**Reading an Interface: A Nanobody Against a MerR Family Regulator**

A single tryptophan, broad, flat and aromatic, stands out at the site studied here. It belongs to a MerR family transcriptional regulator from Nocardiaceae, one of a family of bacterial proteins that bind DNA and control transcription. The binder is a nanobody, whose three variable loops, CDR1, CDR2 and CDR3, are where all the edits fall. Every structure and every binding outcome below is a computer prediction; nothing was measured.

Target sequence: MAQVALCGSSVVAERFGVSRETVRRWALTGVLVPVVTTPGGHRRYSVADVDALASREDSSHESGDLGC
Starting nanobody: QVQLQESGGGLVQPGGSLRLSCAASGLTSSIITMSWYRQAPGKERELVATTNYIINKTQYADSVKGRFTISRDNAKNTVSLQMNSLKPEDTAVYYCNLVRKSDGDYVGYWGQGTQVTVSS

Predicted starting complex, target first:
């Protein structure tokens, strides 16, 4: 069963070491597509999508330490 | 240098269809997204459709869902936007956008835009 685990912008920002403003820009440009935006404007992201984007960062030649 | 070449805009009657195309050249690294945005006079540029090469997801603005379809050709670095059931409110300049990884972070590139006019 595909349980859609979600996380907020702060968690994404921490995962990538970027500001929440950068995460907002990613959502606006489609780099990381939010699953839903709450009425208060809070974006939620699929953990699977976040993991996919993070794995691509590692495969661009960092000896990545990105495990779980 | 990344260059985007757009084509396919024009004048069409309500209910009609158009197909936009955007070809990218000069790439030295992987594409993250290719997208279509539009901007009507006096309005902010808005995302219409995007396809993400890393996540493999496509997203559409609510106003175009069911009417517009973005398609990509991975071998050619080309995206197309099939626009069906066009309405006067779809009138805008449509811009192709490409995001790729560059030193430090993601960098976006824009085409020059192509005019779509939906009018009786």
């Amino acid at each position: 069963m595909a349980q859609v685990a979600l996380c907020g912008s702060s968690v994404v920002a921490e995962r990538f070491g970027v500001s929440r403003e950068t995460v907002r820009r990613w959502a606006l440009t489609g780099v990381l597509v939010p699953v839903v935006t709450t009425p208060g404007g809070h974006r939620r992201y699929s953990v699977a999508d976040v993991d996919a984007l993070a794995s691509r960062e590692d495969s661009s030649h960092e000896s990545g330490d990105l495990g779980c | 240098q990344v260059q985007l070449q757009e084509s396919g805009g024009g004048l069409v009657q309500p209910g009609g269809s158009l197909r936009l195309s955007c070809a990218a050249s000069g790439l030295t690294s992987s594409i993250i997204t290719m997208s279509w945005y539009r901007q009507a006079p006096g309005k902010e540029r808005e995302l219409v459709a995007t396809t993400n090469y890393i996540i493999n997801k496509t997203q559409y603005a609510d106003s175009v869902k069911g009417r517009f379809t973005i398609s990509r050709d991975n071998a050619k670095n080309t995206v197309s936007l099939q626009m069906n059931s066009l309405k006067p409110e779809d009138t805008a300049v449509y811009y192709c956008n490409l995001v790729r990884k560059s030193d430090g972070d993601y960098v976006g590139y824009w085409g020059q835009g192509t005019q779509v006019t939906v009018s009786s």

Numbering runs sequentially along each chain. The tryptophan is Trp26 of the target, at the end of a helix. After it comes a loop with greasy residues, Val31, Leu32 and Val33. Nearby lie a helix carrying Asp49, Ala52 and Leu53, and a loop containing Arg56, Glu57, Asp58 and Ser59. The site therefore offers both greasy and acidic surface. The starting nanobody has no confidently modelled position on it, and it serves as the first reference.

1. The first design puts glutamate in place of Ser35 in CDR1, and phenylalanine in place of Lys101 and asparagine in place of Tyr106 in CDR3. Computed binding goes down, and the reference stays. Neither binder has a trustworthy predicted placement, so no contact can explain the drop. In general terms, the edits add a negative charge, remove a positive one and remove an aromatic ring.

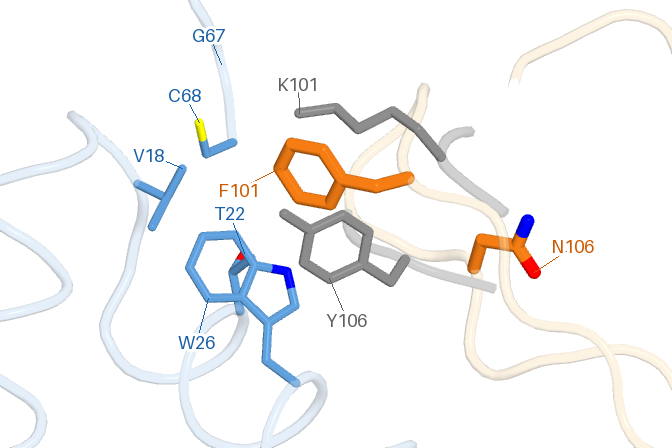
Asparagine in place of Tyr106 and phenylalanine in place of Lys101, with the target's Val18, Thr22, Trp26, Gly67 and Cys68; old side chains are gray, new ones orange and target residues blue. Throughout, dashed lines are the polar contacts of just the one model drawn; the text counts only contacts that most of the models share.

2. This design has valine in place of Ile54 in CDR2 and phenylalanine in place of Tyr106 in CDR3. It is predicted to stabilize the complex by a large margin, and both edits carry forward. A confident pose now appears. Val54 lies against the target's Ala52 and Arg56, while Phe106 nestles among Trp26, Val31 and Leu53. Phenylalanine lacks tyrosine's polar hydroxyl, which plausibly suits these greasy neighbors, though the two edits cannot be separated.

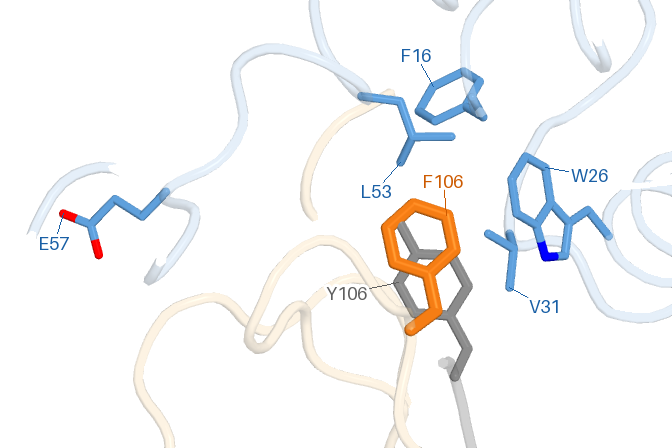
Phenylalanine in place of Tyr106, with the target's Phe16, Trp26, Val31, Leu53 and Glu57.

3. Four edits come together: serine in place of Ile55, arginine in place of Lys101, arginine in place of Asp103 and tyrosine in place of Phe106. The design is far less likely to bind, by the model, and the reference is kept. There, Ile55 touches the target's Leu32 and Asp49, the Lys101 side chain hydrogen-bonds to the backbone of Leu53, Ala54 and Arg56, and Phe106 fills its greasy niche. The variant has no dependable pose. Restoring a polar hydroxyl at 106 may contribute, but no single edit can be blamed.

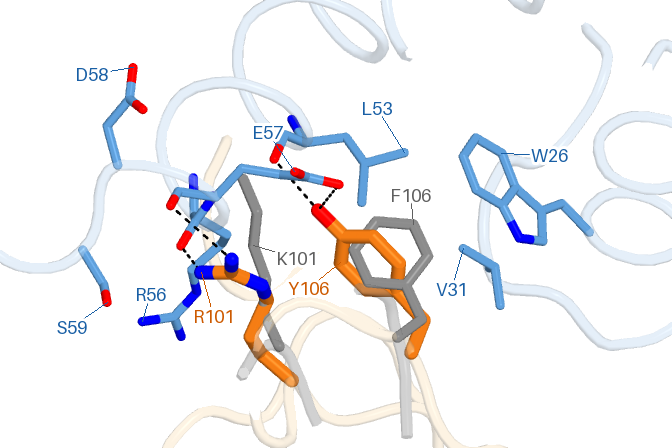
Arginine in place of Lys101 and tyrosine in place of Phe106, with the target's Trp26, Val31, Leu53, Arg56, Glu57, Asp58 and Ser59.

4. Here alanine stands in place of Thr33 in CDR1, arginine in place of Lys57 in CDR2 and arginine in place of Asp103. The design is expected to reduce affinity, so the reference does not change. Arg57 keeps the contact with the target's Val33, adds Val35 and forms a salt bridge with Asp49. Position 33, however, goes from resting on Val31 to grazing Gly30, perhaps because alanine is smaller, and position 103 loses its slight touch on Asp58. These changes do not clearly account for the result.

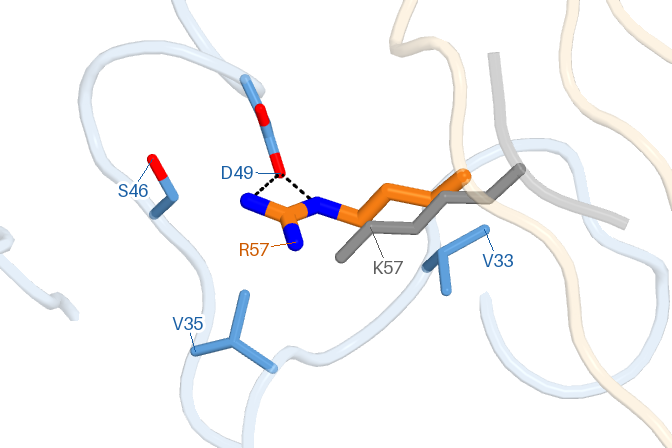
Arginine in place of Lys57, with the target's Val33, Val35, Ser46 and Asp49.

5. Two CDR3 edits, arginine in place of Asp103 and histidine in place of Gly108, make up this design. Computed binding goes up, and the pair joins the reference. Arg103 lightly touches the target's Asp58 and Ser60, and His108 reaches Thr29, which glycine did not. Lys101 gains a backbone-to-backbone hydrogen bond with Ser59, while Thr33 loses Val31. Replacing an acid beside acidic Asp58 with a base probably eases repulsion.

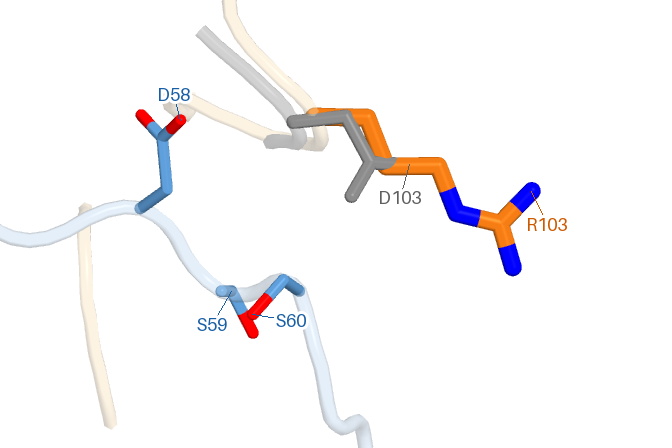
Arginine in place of Asp103, with the target's Asp58, Ser59 and Ser60.

6. Serine in place of Ile55, glutamine in place of Arg100 and arginine in place of Lys101 are tried together. The combination is predicted to destabilize the complex, and none of it is retained. Ser55 keeps Asp49 but loses Leu32. Gln100 loses Arg100's hydrogen bond to the target's Ser59 and salt bridge with Glu62. Arg101 keeps only part of lysine's network, without the salt bridge to Asp58. Arginine has the same charge as lysine but a bulkier end, which may fit less well here.

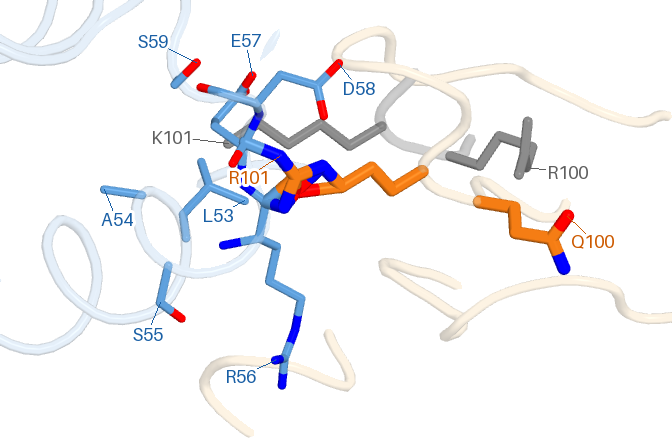
Arginine in place of Lys101 and glutamine in place of Arg100, with the target's Leu53, Ala54, Ser55, Arg56, Glu57, Asp58 and Ser59.

7. This design carries tryptophan in place of Ser30 in CDR1 and aspartate in place of Asn52 in CDR2. Computed binding falls sharply, leaving the reference as it was. In the reference, the Ser30 side chain hydrogen-bonds to the backbone of the target's Glu57, and that of Asn52 to the backbone of Gly30 and Val31. The variant's pose cannot be trusted. Tryptophan is much larger than serine and may simply not fit, but the edits are not isolated.

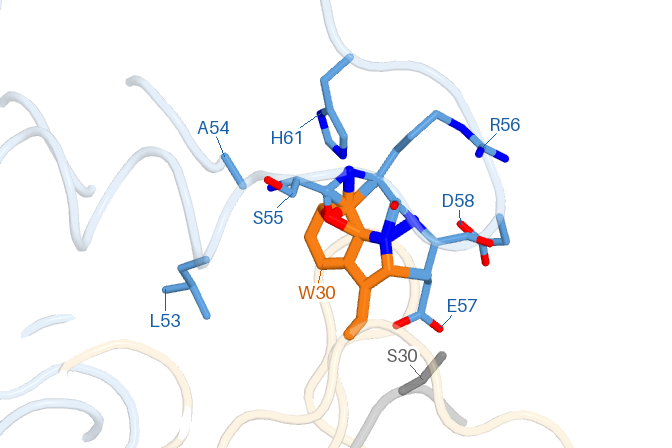
Tryptophan in place of Ser30, with the target's Leu53, Ala54, Ser55, Arg56, Glu57, Asp58 and His61.

8. Glutamine in place of Ser29 in CDR1 is paired with threonine in place of His108. Predicted binding is essentially unchanged, and the reference stands. Residue 29 only skims the target's Ser59 before and after. Thr108 loses the contact with Thr29, which suggests that this contact is worth little.

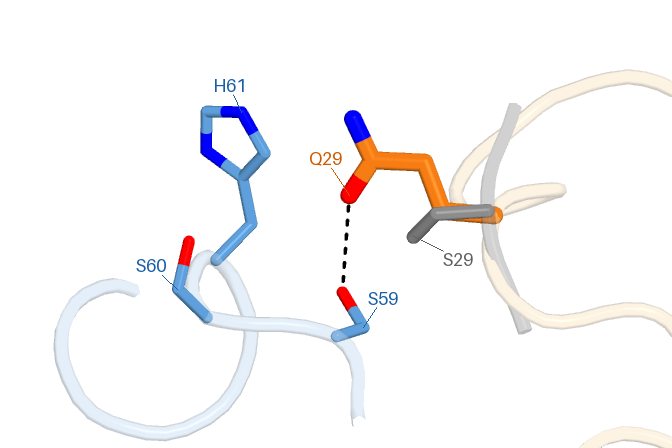
Glutamine in place of Ser29, with the target's Ser59, Ser60 and His61.

9. The edits are arginine in place of Ser29, arginine in place of Lys57, threonine in place of Arg100 and serine in place of Gly104. By the model, this design is less likely to bind, and the reference is unaltered. Arg57 matches lysine's contacts with the target's Val33 and Asp49. Thr100 loses Ser59 and Glu62, Ser104 loses its backbone hydrogen bond to Asp58, and CDR1 loses several contacts. Short, uncharged threonine cannot replace arginine's attraction to Glu62, a likely part of the loss.

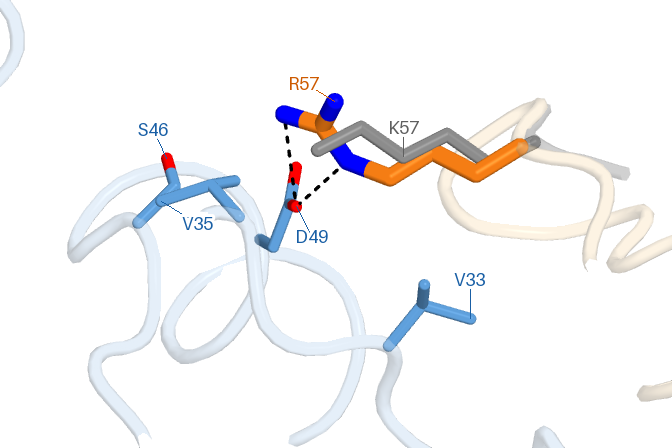
Arginine in place of Lys57, with the target's Val33, Val35, Ser46 and Asp49.

10. Asparagine replaces Ser29, arginine takes the place of Ser30 and leucine that of His108. The set is expected to reduce affinity greatly, and it is set aside. Arg30 keeps the hydrogen bond to the backbone of the target's Glu57 and also covers Glu57 and Asp58. Yet Leu108 leaves Thr29, and Arg100 and Lys101 both lose hydrogen bonds with Ser59. A positive charge should suit this acidic stretch, so the contacts at 30 do not explain the fall.

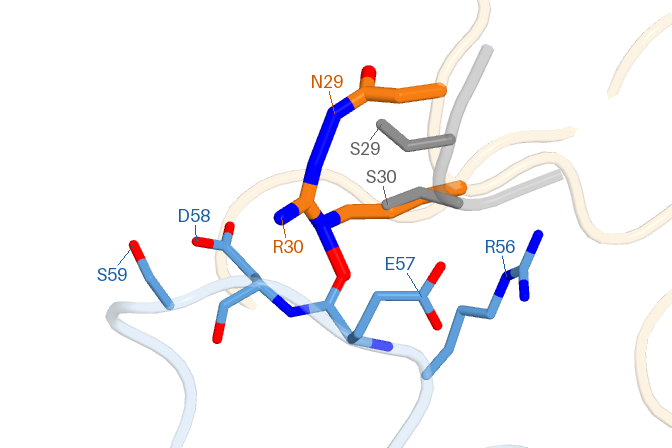
Arginine in place of Ser30 and asparagine in place of Ser29, with the target's Arg56, Glu57, Asp58 and Ser59.

11. Leucine goes in at two CDR3 positions, in place of Arg100 and in place of Arg103. The complex is predicted to be destabilized, and both arginines remain in the reference. Neither leucine holds a lasting contact, so Ser59, Glu62, Asp58 and Ser60 of the target lose these partners. Contacts from Ser30, Ile31 and Ile32 in CDR1 vanish too. Leucine has no charge to offer acidic Glu62 and Asp58, a plausible cause.

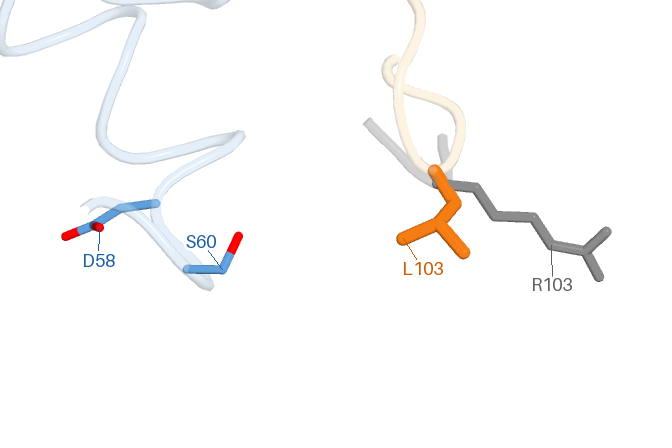
Leucine in place of Arg103, with the target's Asp58 and Ser60.

12. Tyrosine in place of Ile32 in CDR1 joins glutamine in place of Arg100. Computed binding drops steeply, and the reference holds. There, Ile32 sits against the target's Val31, Leu53 and Arg56, while Arg100 pairs with Ser59 and Glu62. No reliable pose survives the edits. Tyrosine is bulkier than isoleucine and carries a polar hydroxyl, which may suit this mostly greasy spot poorly.

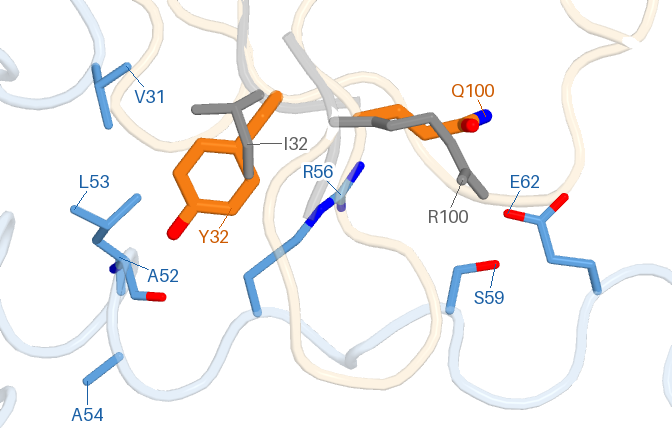
Tyrosine in place of Ile32 and glutamine in place of Arg100, laid onto the earlier design's pose, with the target's Val31, Ala52, Leu53, Ala54, Arg56, Ser59 and Glu62.

13. Serine in place of Ile55, arginine in place of Lys101 and phenylalanine in place of His108 form the next design. It is much less likely to bind, by the model, and the reference is not replaced. Arg101 still hydrogen-bonds to the backbone of the target's Leu53 and Ala54 but loses Arg56, Asp58 and Ser59. Phe108 trades Thr29 for a glancing touch on Val31, and Ser55 only brushes Asp49. Arginine's bulkier end may again be a poor substitute for lysine.

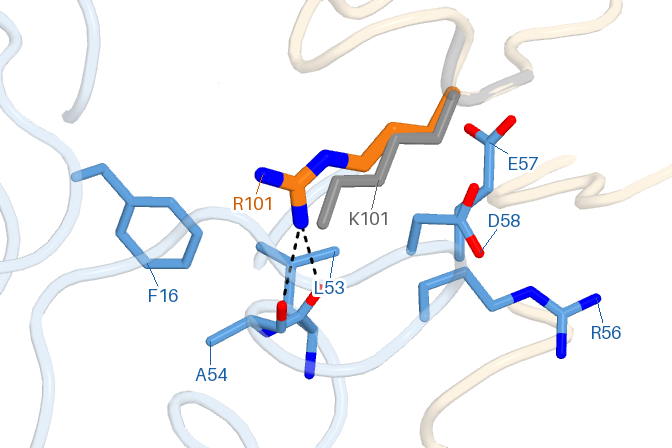
Arginine in place of Lys101, with the target's Phe16, Leu53, Ala54, Arg56, Glu57 and Asp58.

14. Three edits are combined: glutamine in place of Ser30, tyrosine in place of Ile32 and arginine in place of Lys57. The design is predicted to destabilize the complex severely, so the reference persists. Its Ser30 bond to the target's Glu57, its Ile32 packing and its Lys57 salt bridge with Asp49 have no confident counterpart in the variant. The bulk of tyrosine at 32 is one possible cause.

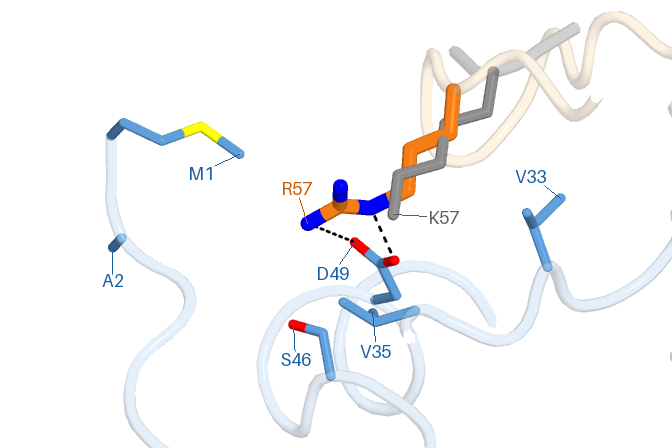
Arginine in place of Lys57, with the target's Met1, Ala2, Val33, Val35, Ser46 and Asp49.

15. Now serine in place of Ile55 and arginine in place of Lys57 are joined by glutamate in place of Asp105 in CDR3. The design is expected to enhance affinity, and all three edits enter the reference. Ser55 keeps the target's Asp49 but gives up Leu32. Arg57 holds Val33 and its salt bridge while also lying along Asp49. Gln59 gains a hydrogen bond to the backbone of Ala27, and residue 105 touches nothing. Small, polar serine may sit comfortably beside charged Asp49 and Arg57.

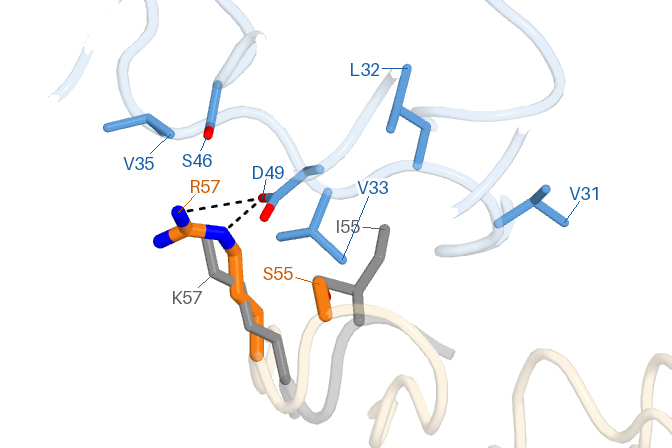
Arginine in place of Lys57 and serine in place of Ile55, with the target's Val31, Leu32, Val33, Val35, Ser46 and Asp49.

16. Lysine in place of Ser30, glutamine in place of Tyr53, threonine in place of Ser102 and asparagine in place of Gly104 arrive together. Computed binding goes down, and the reference keeps its residues. Lys30 gains a salt bridge with the target's Asp58 but loses serine's hydrogen bonds to the backbone of Glu57 and Ser59. Gln53 and Thr102 lose faint contacts, and residue 104 loses its backbone hydrogen bond to Asp58. Asparagine's added side chain may crowd a place where glycine has none.

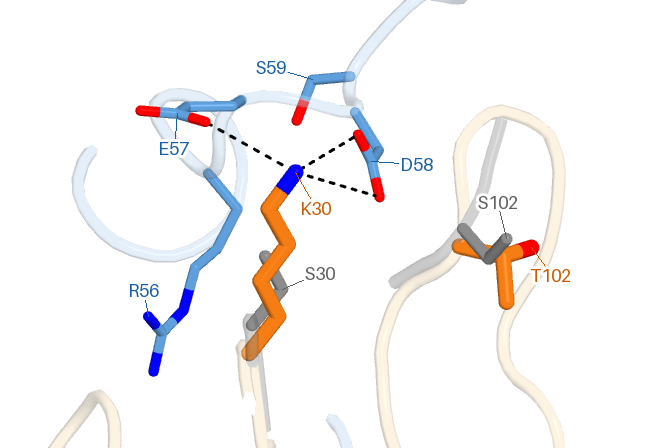
Lysine in place of Ser30 and threonine in place of Ser102, with the target's Arg56, Glu57, Asp58 and Ser59.

17. This design places valine in place of Ile32, alanine in place of Thr33, aspartate in place of Asn56 and glutamine in place of Arg100. It is more likely to bind, by the model, and becomes the reference. Val32 keeps the target's Val31 but gives up Leu53 and Arg56; Ala33 merely grazes Gly30. Gln100 loses the bond to Ser59, and residue 56 touches nothing. Ser29 gains a hydrogen bond to the backbone of Glu57. Valine is smaller but still greasy, which may suit Val31, though four edits share the result.

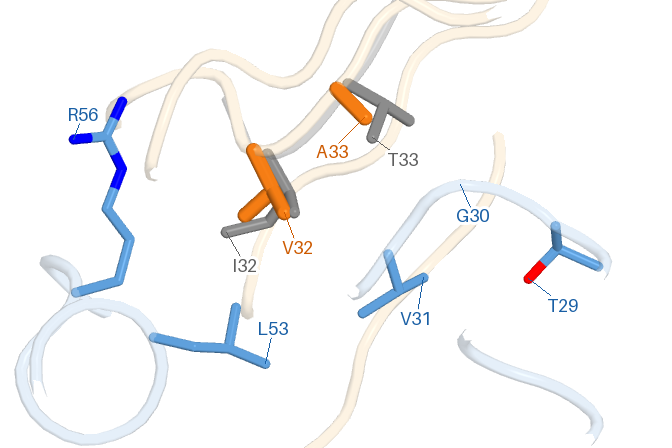
Valine in place of Ile32 and alanine in place of Thr33, with the target's Thr29, Gly30, Val31, Leu53 and Arg56.

Design 17 is the best overall, and the model rates it far more likely to bind than the starting nanobody.

Final nanobody: QVQLQESGGGLVQPGGSLRLSCAASGLTSSIVAMSWYRQAPGKERELVATTNYVSDRTQYADSVKGRFTISRDNAKNTVSLQMNSLKPEDTAVYYCNLVQKSRGEFVHYWGQGTQVTVSS

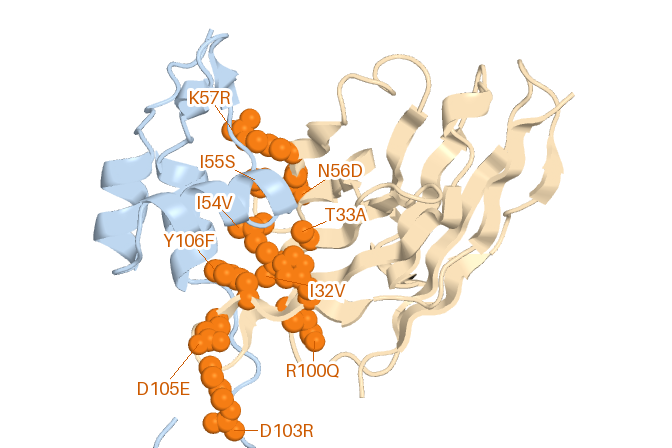
The whole final complex, with the target pale blue, the binder pale orange and the side chains that differ from the start shown as orange spheres.

What does this target want from a binder? The predictions favor greasy side chains against its greasy patch: phenylalanine at 106 for Trp26, Val31 and Leu53, and valine at 54 and 32. Tyrosine at 32 is best avoided, since the pose was lost both times it was tried, though always with other edits.

They also favor lysine at 101, where it reaches the backbone of Leu53 and Ala54 and lies near Asp58. Every design that replaced it scored worse, always in company. A positive charge at 57 suits Asp49; arginine there appears in both weaker and stronger designs, so its partners matter. The same holds for arginine at 103 near Asp58, where leucine fared worse in a pair.

Small or polar residues serve the edges. Serine at 30 outlasts tryptophan, arginine, glutamine and lysine, none tested alone. Asn52 and Gln59 hydrogen-bond to the target's backbone, and glycine at 104 lets the binder's own backbone reach Asp58. Serine at 55 is acceptable in the best design, despite its presence in weaker ones that also changed Lys101.

Other positions look more forgiving. Arg100 seems useful early but is replaced in the best design, and histidine at 108 can become threonine with little predicted change when Ser29 also becomes glutamine. The broad advice is to match grease with grease and acid with base, and to avoid bulk where a small residue already fits.